# Designing a minibinder against pseudoazurin

A binder at this site has to pair with an exposed β-strand, cover the aromatic and aliphatic side chains beside it, and accommodate both an acidic and a basic residue nearby. Polar groups that give up water at such a surface generally need a new partner in return. The target is pseudoazurin from an Alphaproteobacteria bacterium, and the binder has 67 residues. All structures and changes in binding described here come from computation, not measurement.

Target sequence: MNALRSLAAAIVLFSAAATQAATFEVKEVNAGPGGNFVFDPGIVRINVGDVVKFIATDMNDSVNSIRGGIPAVAAGFASRRSVDYWLEFTVPGIYAYECTSHRSLGMVGLIIVGNDTSNLAAVQKLDLGAQLANQRLTALVAQISTLTGTAGYAQPAKRLASRSPLAAVPDTHACPSP

Starting binder: MSKKLYAAVPYYDPETGKIYKYVVVEAENPEDAIRKIREKGFTGFQSEFADTLEEAIEIAKELLKLQ

Here is the predicted structure of the unmutated complex.
């Protein structure tokens, strides 16, 4: 009787710790089978509160948000070079980012947080000052609908967090705006 | 793997958009560090790990300068 109850208690304790945000991996690659100077994968969709681990596979790479390429209420980000870097995303939307050392070589990526694509027009207007970067960004943007389509979500509904009657107020929701 | 994970956590001043604060945690693995950072009330963070507390503090200061 006591041993059975002890086992049941131990099982319950182990299961109580199971509710964690997911971590997604993105490799920073200068040369490889997927191409030169790429983030691998180049686009990923995550849930709000998930974390992306950027893996410094090769040297002299960094992860930097592109100005005008992230949700207006989201914090920008900038990593050090040549180190693994974890970034938690709490504001839904499209995040365009780059390696500043290799932007001209097309080292750009996208992260889609939730199913909010309300800043798509801003991302589409980006000019990164380099033909390769613009071409690669355009190719990634074309993939967004594949990741946000019928995956349980209708785009026209627009996220209440970004379109609510509190549109100016939700940015006080622990997500810095200016 | 008993690495100590130390992190820098962004906190923005709304008037300037600059990050002024950081947190350093000692953790067994990245998932443990993320949990501890959240328990301290930090969200929307960026993080790196280091082998020593002194290194973690220097990393956090460097991350603040980059923002």
């Amino acid at each position: 009787m006591n041993a059975l109850r002890s086992l049941a208690a131990a099982i319950v304790l182990f299961s109580a710790a199971a509710t964690q945000a997911a971590t997604f991996e993105v490799k920073e690659v200068n040369a490889g089978p997927g191409g030169n100077f790429v983030f691998d994968p180049g686009i990923v969709r995550i849930n709000v509160g998930d974390v992306v681990k950027f893996i410094a596979t090769d040297m002299n790479d960094s992860v930097n948000s592109i100005r005008g390429g992230i949700p207006a209420v989201a914090a920008g980000f900038a990593s050090r070079r040549s180190v693994d870097y974890w970034l938690e995303f709490t504001v839904p939307g499209i995040y365009a980012y780059e390696c500043t050392s290799h932007r001209s070589l097309g080292m750009v990526g996208l992260i889609i947080v939730g199913n909010d694509t309300s800043n798509l027009a801003a991302v589409q207007k980006l000019d990164l000052g380099a033909q390769l970067a613009n071409q690669r960004l355009t190719a990634l943007v074309a993939q967004i609908s594949t990741l946000t389509g019928t995956a349980g979500y209708a785009q026209p509904a627009k996220r209440l967090a970004s379109r609510s009657p509190l549109a100016a107020v939700p940015d006080t929701h622990a997500c810095p705006s200016p | 793997m008993s690495k100590k994970l130390y992190a820098a956590v962004p906190y923005y001043d709304p008037e300037t958009g600059k990050i002024y604060k950081y947190v350093v945690v000692e953790a067994e693995n990245p998932e443990d560090a993320i949990r501890k950072i959240r328990e301290k009330g930090f969200t929307g963070f960026q993080s790196e790990f280091a082998d020593t507390l002194e290194e973690a503090i220097e990393i956090a200061k460097e991350l603040l300068k980059l923002q």

Initially, the binder's strand 3 makes backbone hydrogen bonds with target Trp86 and Glu88. Binder helix 1 lies by target Val51 and Trp86, and helix 2 by target Ala78 and Arg80. Each candidate is built from the incumbent, the best design so far, and compared with it.

## The paired strand and its flanks

The first candidate is Tyr12Trp/Ile34Leu/Leu63Glu. Binder Tyr12 grazes target Ala75, Ile34 rests on target Val51, and Leu63 lies loosely by target Ala78, Ser79, Arg80 and Tyr85. Compared with the incumbent, the candidate shows a loss of predicted affinity. Its placement on the target is uncertain, so no contacts can be read and no single edit blamed.

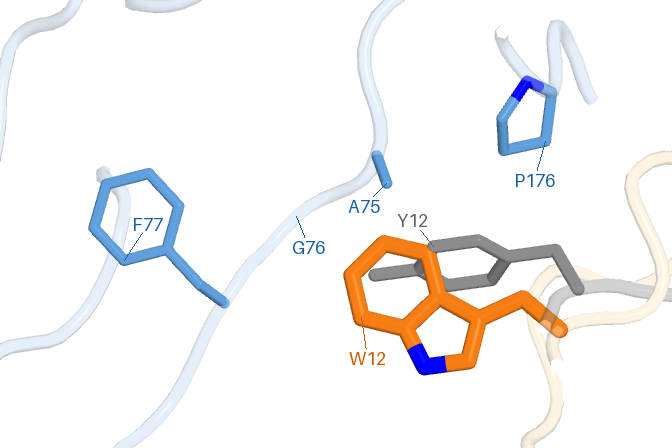
Tyr12Trp overlaid on the incumbent's pose near target Ala75, Gly76 and Phe77, with the old side chain gray, the new one orange and target residues blue. Here and below, any dashes link polar atoms that lie close in one sampled model; the text counts only contacts that most of the models share.

Next comes Arg38Asn/Ser47Ile/Glu62Tyr. Binder Arg38 forms a salt bridge with target Glu88 and hydrogen-bonds to the target's Gly49 backbone. Ser47 pairs with target Trp86 through its backbone, and Glu62 lies against target Arg80. Introducing these edits sharply lowers predicted affinity. No reliable pose emerges; removing two charges that face oppositely charged target residues may contribute.

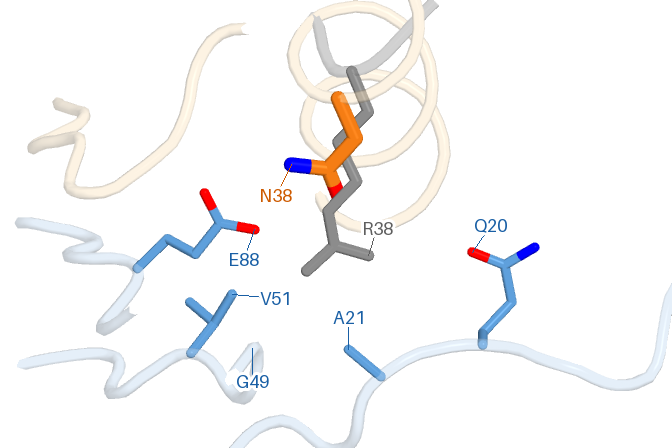
Arg38Asn overlaid on the incumbent's pose, with target Gly49, Val51 and Glu88.

Gly44Gln/Ser47Ala alters two binder residues whose backbones hydrogen-bond to the target, at Glu88 and Trp86 respectively. This candidate's affinity is estimated to be lower than the incumbent's. Ala47 keeps its pairing, while Gln44 only brushes target Glu88 and its neighbours, and binder Thr43 and Phe45 gain backbone bonds. The loop may depend on glycine's flexibility, though the edits are not separated.

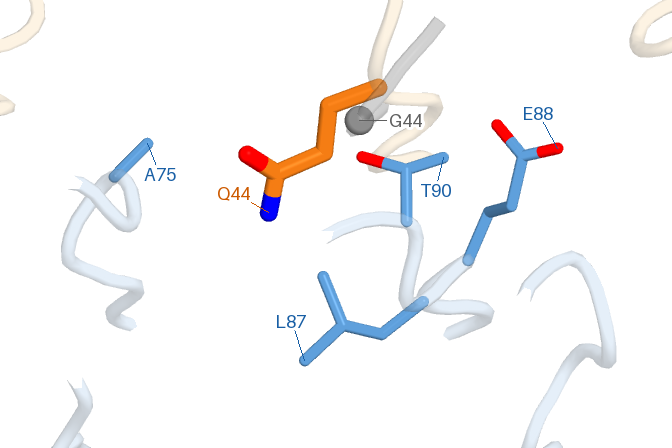
Gly44Gln beside target Ala75, Leu87, Glu88 and Thr90.

Thr43Asn changes a binder loop residue in marginal contact with target Glu88 and Thr90. The candidate's modelled engagement with the target fades greatly. It has no dependable pose, and such light original contacts do not explain the result. Threonine's branched side chain might help shape the approach to strand 3.

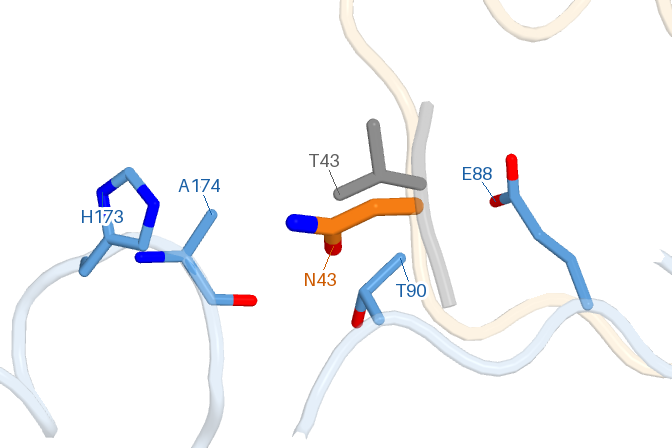
Thr43Asn overlaid on the incumbent's pose near target Glu88 and Thr90.

## Around the target's Arg80

In Tyr12Leu/Glu48Gln, binder Tyr12 starts at the fringe of target Ala75, while Glu48 forms a salt bridge with target Arg80 and also touches target Val83 and Tyr85. Under these edits, predicted affinity goes down. Leu12 remains peripheral, and Gln48 hydrogen-bonds to the Arg80 backbone. The binder shifts, with its Glu55 taking up a salt bridge to Arg80 as its Glu62 loses contact. The substitute charge pair may be a poorer one.

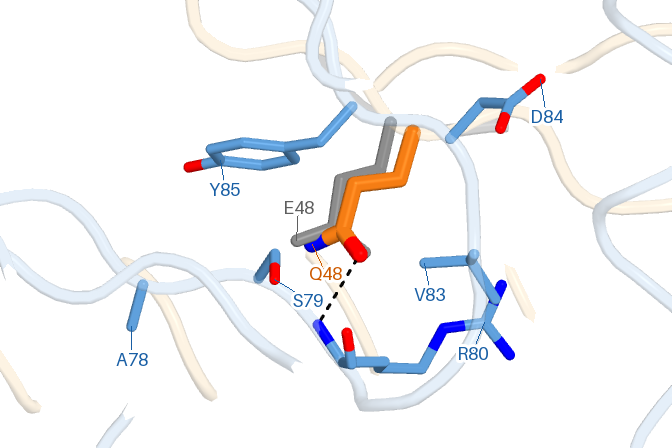
Glu48Gln with target Ser79, Arg80 and Tyr85, the old binder overlaid on the new pose.

Glu48Ala/Glu62Lys replaces two binder glutamates that touch target Arg80, the first through a salt bridge. Relative to the incumbent, this binder shows a large loss of computed affinity. No trustworthy pose is found. Deleting one negative charge and reversing another plausibly makes the surface inhospitable to arginine.

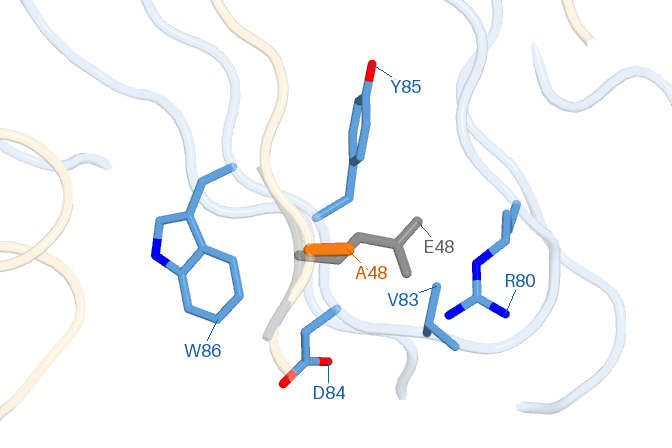
Glu48Ala overlaid on the incumbent's pose, with target Arg80, Val83 and Tyr85.

Leu63Trp edits a helix 2 residue that skims target Ala78, Ser79, Arg80 and Tyr85. Introducing it lowers predicted affinity steeply. The model cannot settle on a placement. The large indole may crowd the target or disturb the binder's own packing.

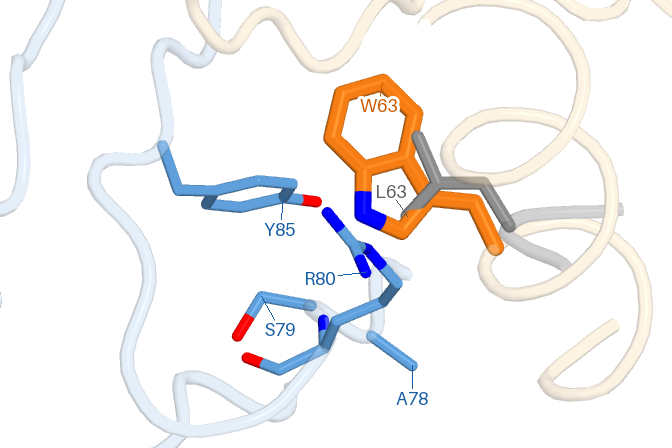
Leu63Trp overlaid on the incumbent's pose beside target Ala78, Ser79, Arg80 and Tyr85.

## Along strand 3

In Tyr20Asn/Ser47Met/Phe49Met, binder Tyr20 has no steady target contact, Ser47 pairs with the backbone of target Trp86, and Phe49 leans on that tryptophan. The candidate's affinity is estimated to be far higher than the incumbent's, and all three edits carry forward. Met47 keeps the pairing and adds packing against Trp86, Met49 touches it only lightly, and Asn20 stays off the interface. The pose shifts, bringing binder Tyr11 onto target Ala75. Flexible methionines may let the strand seat better, but no edit can be credited alone.

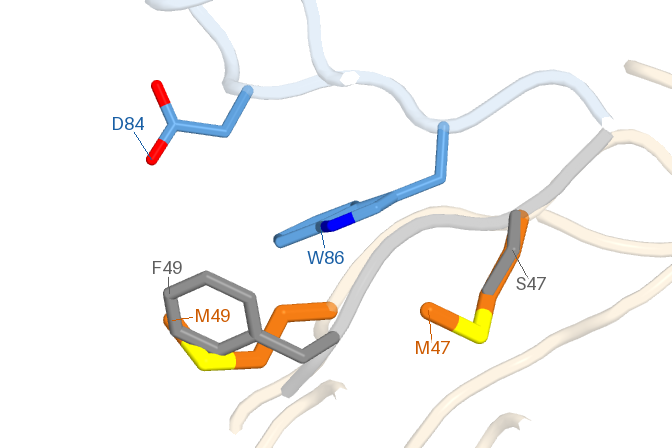
Ser47Met and Phe49Met near target Asp84 and Trp86.

Phe45Val/Gln67Glu follows. Binder Phe45 both pairs with and lies against target Glu88, and the terminal Gln67 grazes target Gly76. The candidate's predicted engagement weakens. Val45 retains the backbone pairing but loses the packing, and Glu67 makes only glancing contacts. Valine suits strands, but it may cover too little surface here.

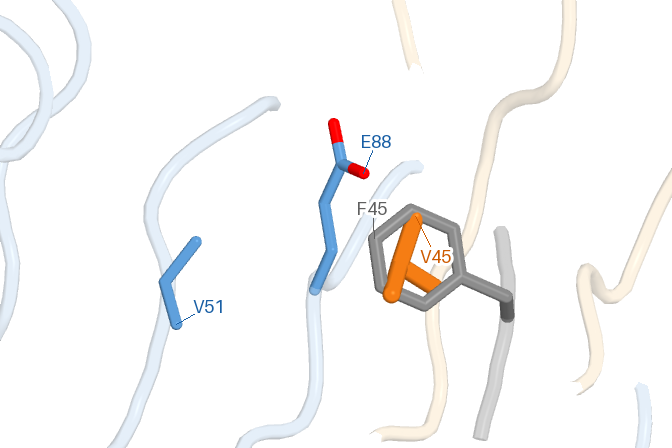
Phe45Val beside target Val51 and Glu88.

Tyr11Asn/Phe45Asn/Gln46Trp revisits that position. Binder Tyr11 touches target Ala75, Leu87 and Glu88, hydrogen-bonding to the backbone of the last, and Phe45 covers Glu88. Gln46 hydrogen-bonds to target Tyr85 and meets target Phe77 and Leu87. Under these edits, predicted affinity drops a long way. Asn11 loses contact and Asn45 keeps only its pairing. Trp46 spreads further across the target, but the pose shifts and binder Glu48 and Ile59 stop packing on target Arg80. Those losses probably outweigh the added aromatic contact.

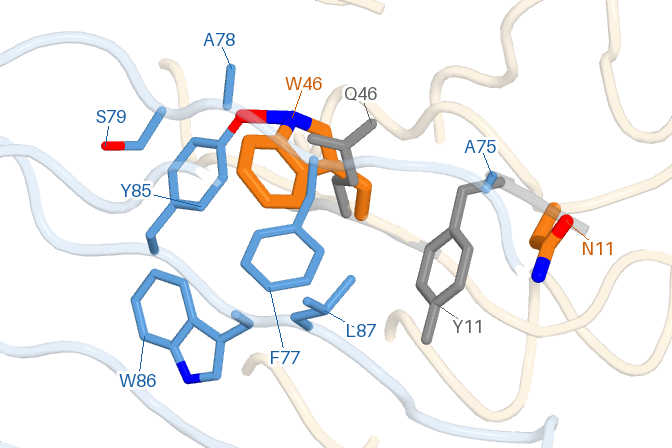
Gln46Trp and Tyr11Asn with target Ala75, Phe77, Tyr85 and Leu87.

In Pro30Asn/Glu48Asn/Leu63Met, binder Pro30 rests on target Trp86, Glu48 holds target Arg80 by a salt bridge and a backbone hydrogen bond, and Leu63 brushes target Ala78 and Tyr85. Against the incumbent, the candidate shows a major loss of predicted affinity. Asn30 still meets Trp86, Met63 has no steady contact, and Asn48 bonds to the backbone of target Asp84 instead. The missing salt bridge is a likely contributor.

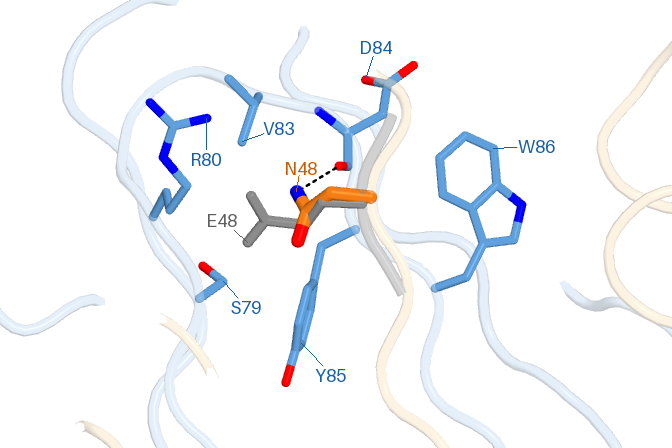
Glu48Asn among target Arg80, Val83, Asp84 and Tyr85.

Glu48Tyr changes only the binder glutamate that bridges to target Arg80 and lies on target Tyr85. Introducing it lowers computed affinity. Tyr48 keeps the packing and the bond to the Arg80 backbone, and adds target Val83. However, the salt bridge disappears, as do the contacts of binder Glu62 with Arg80 and binder Leu66 with target Ala78. Together with the other replacements here, this suggests that the negative charge matters more than coverage.

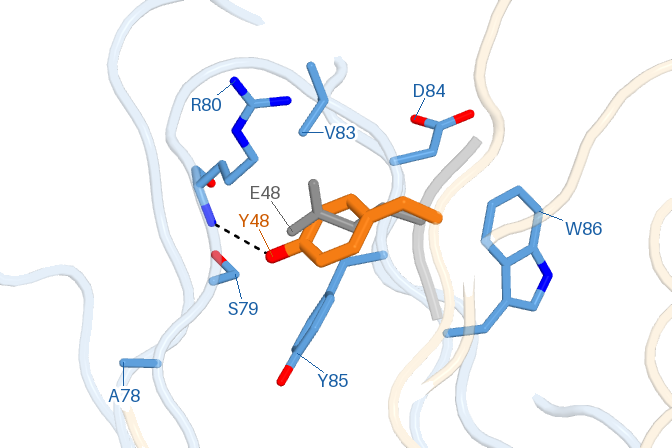
Glu48Tyr with target Arg80, Val83 and Tyr85.

## Helix 1, the loop and the strand

Arg38Lys edits the binder residue that bonds to target Glu88 and the target's Gly49 backbone. This candidate's affinity is estimated to be higher than the incumbent's, so Lys38 is kept. Both interactions survive, and binder Leu66 moves from target Ala78 to Arg80. Lysine may supply the same charge with an easier fit, although the contacts do not clearly explain the gain.

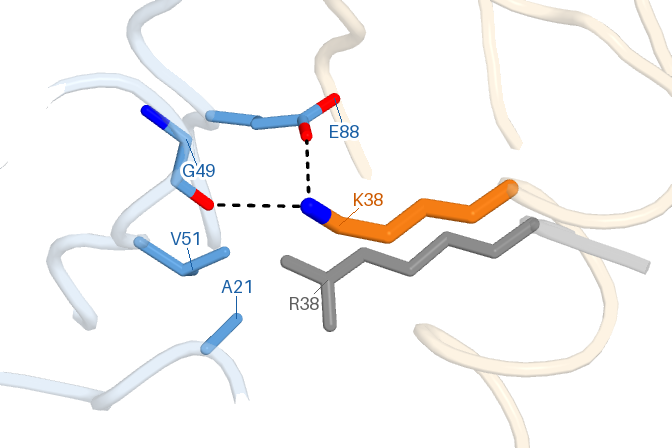
Arg38Lys with target Ala21, Gly49, Val51 and Glu88.

In Phe42Ile/Met47Ser, binder Phe42 has no lasting target contact, while Met47 pairs with and presses on target Trp86. The candidate's modelled engagement intensifies, and it becomes the incumbent. Ile42 grazes target Glu88, and the restored Ser47 keeps the backbone pairing. Binder Met49 now packs on Trp86, and Leu63 on target Ser79 and Arg80. Either edit could drive the gain, but methionine at 47 appears dispensable.

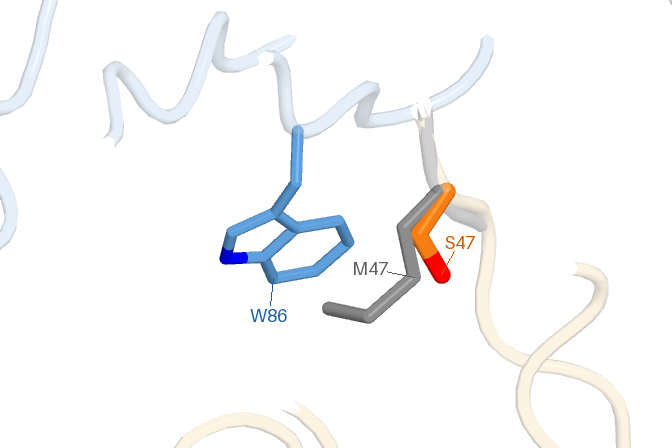
Met47Ser beside target Trp86.

## Helix 2 and the target's aromatic patch

Leu66Phe enlarges a binder residue that rests on target Arg80. Under this edit, predicted affinity falls heavily. Phe66 reaches target Ala78 as well, and binder Ile34 and Glu48 gain contacts. However, binder Leu63 loses Arg80, and Gln67 loses its hydrogen bond to the Ala78 backbone. The ring probably unsettles the fit of the helix end.

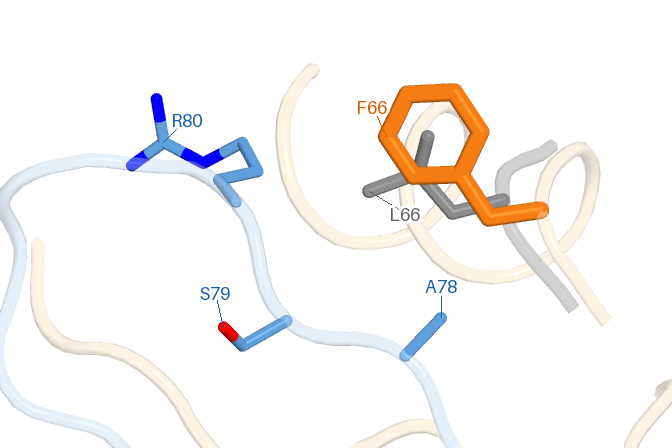
Leu66Phe with target Ala78, Ser79 and Arg80.

In Gln46Tyr/Glu62Gln, binder Gln46 touches and hydrogen-bonds to target Tyr85, and Glu62 now forms a salt bridge with target Arg80. Compared with the incumbent, the candidate shows a large loss of predicted affinity. Tyr46 reaches target Phe77 and Leu87, trading the Tyr85 hydrogen bond for one to the target's Gly76 backbone. Gln62 still touches Arg80 without a charge pair, and binder Leu63 loses that contact. Either the lost charge or the added bulk could be responsible.

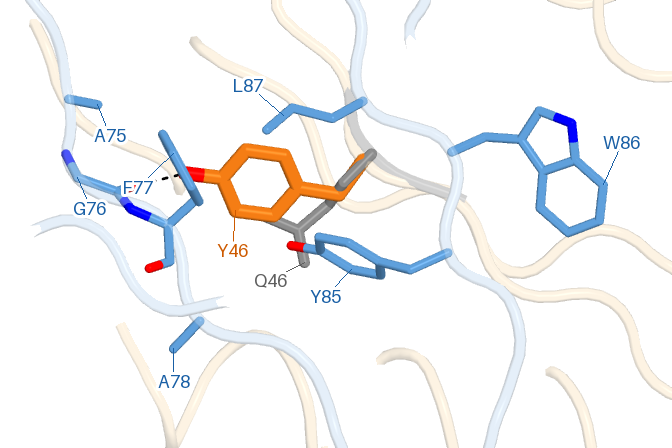
Gln46Tyr among target Gly76, Phe77, Tyr85 and Leu87.

## The resulting interface

The best design carries Tyr20Asn/Arg38Lys/Phe42Ile/Phe49Met. It is predicted to bind far better than the starting binder, with a confidently modelled interface.

Final binder: MSKKLYAAVPYYDPETGKINKYVVVEAENPEDAIRKIKEKGITGFQSEMADTLEEAIEIAKELLKLQ

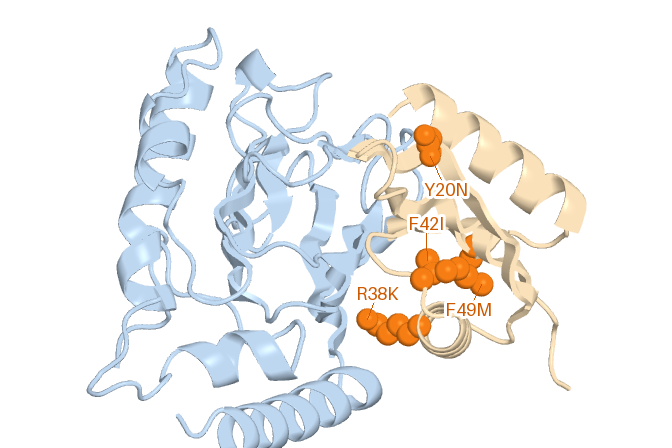
The final complex, with the target pale blue, the binder pale orange and side chains that differ from the start as orange spheres.

## What this target wants

The predictions favor backbone pairing from binder Phe45 and Ser47 to target Glu88 and Trp86, with Thr43 and Gly44 retained in the preceding loop. They favor complementary charges on both sides: Lys38 for target Glu88, and Glu48 and Glu62 for target Arg80. Nonpolar binder side chains complete the fit, with Pro30 and Met49 on target Trp86, Ile34 on target Val51, and Ile59, Leu63 and Leu66 around Arg80. Binder Gln46 supplies a hydrogen bond to target Tyr85.

The predictions disfavor neutralizing binder position 48 or putting large aromatics at 63 or 66, each shown by a single edit. Combined edits also argue, less firmly, against losing the acid at 62, shrinking Phe45 or placing a ring at 46. Extra contact area does little here when it costs a charge pair or the fit of helix 2.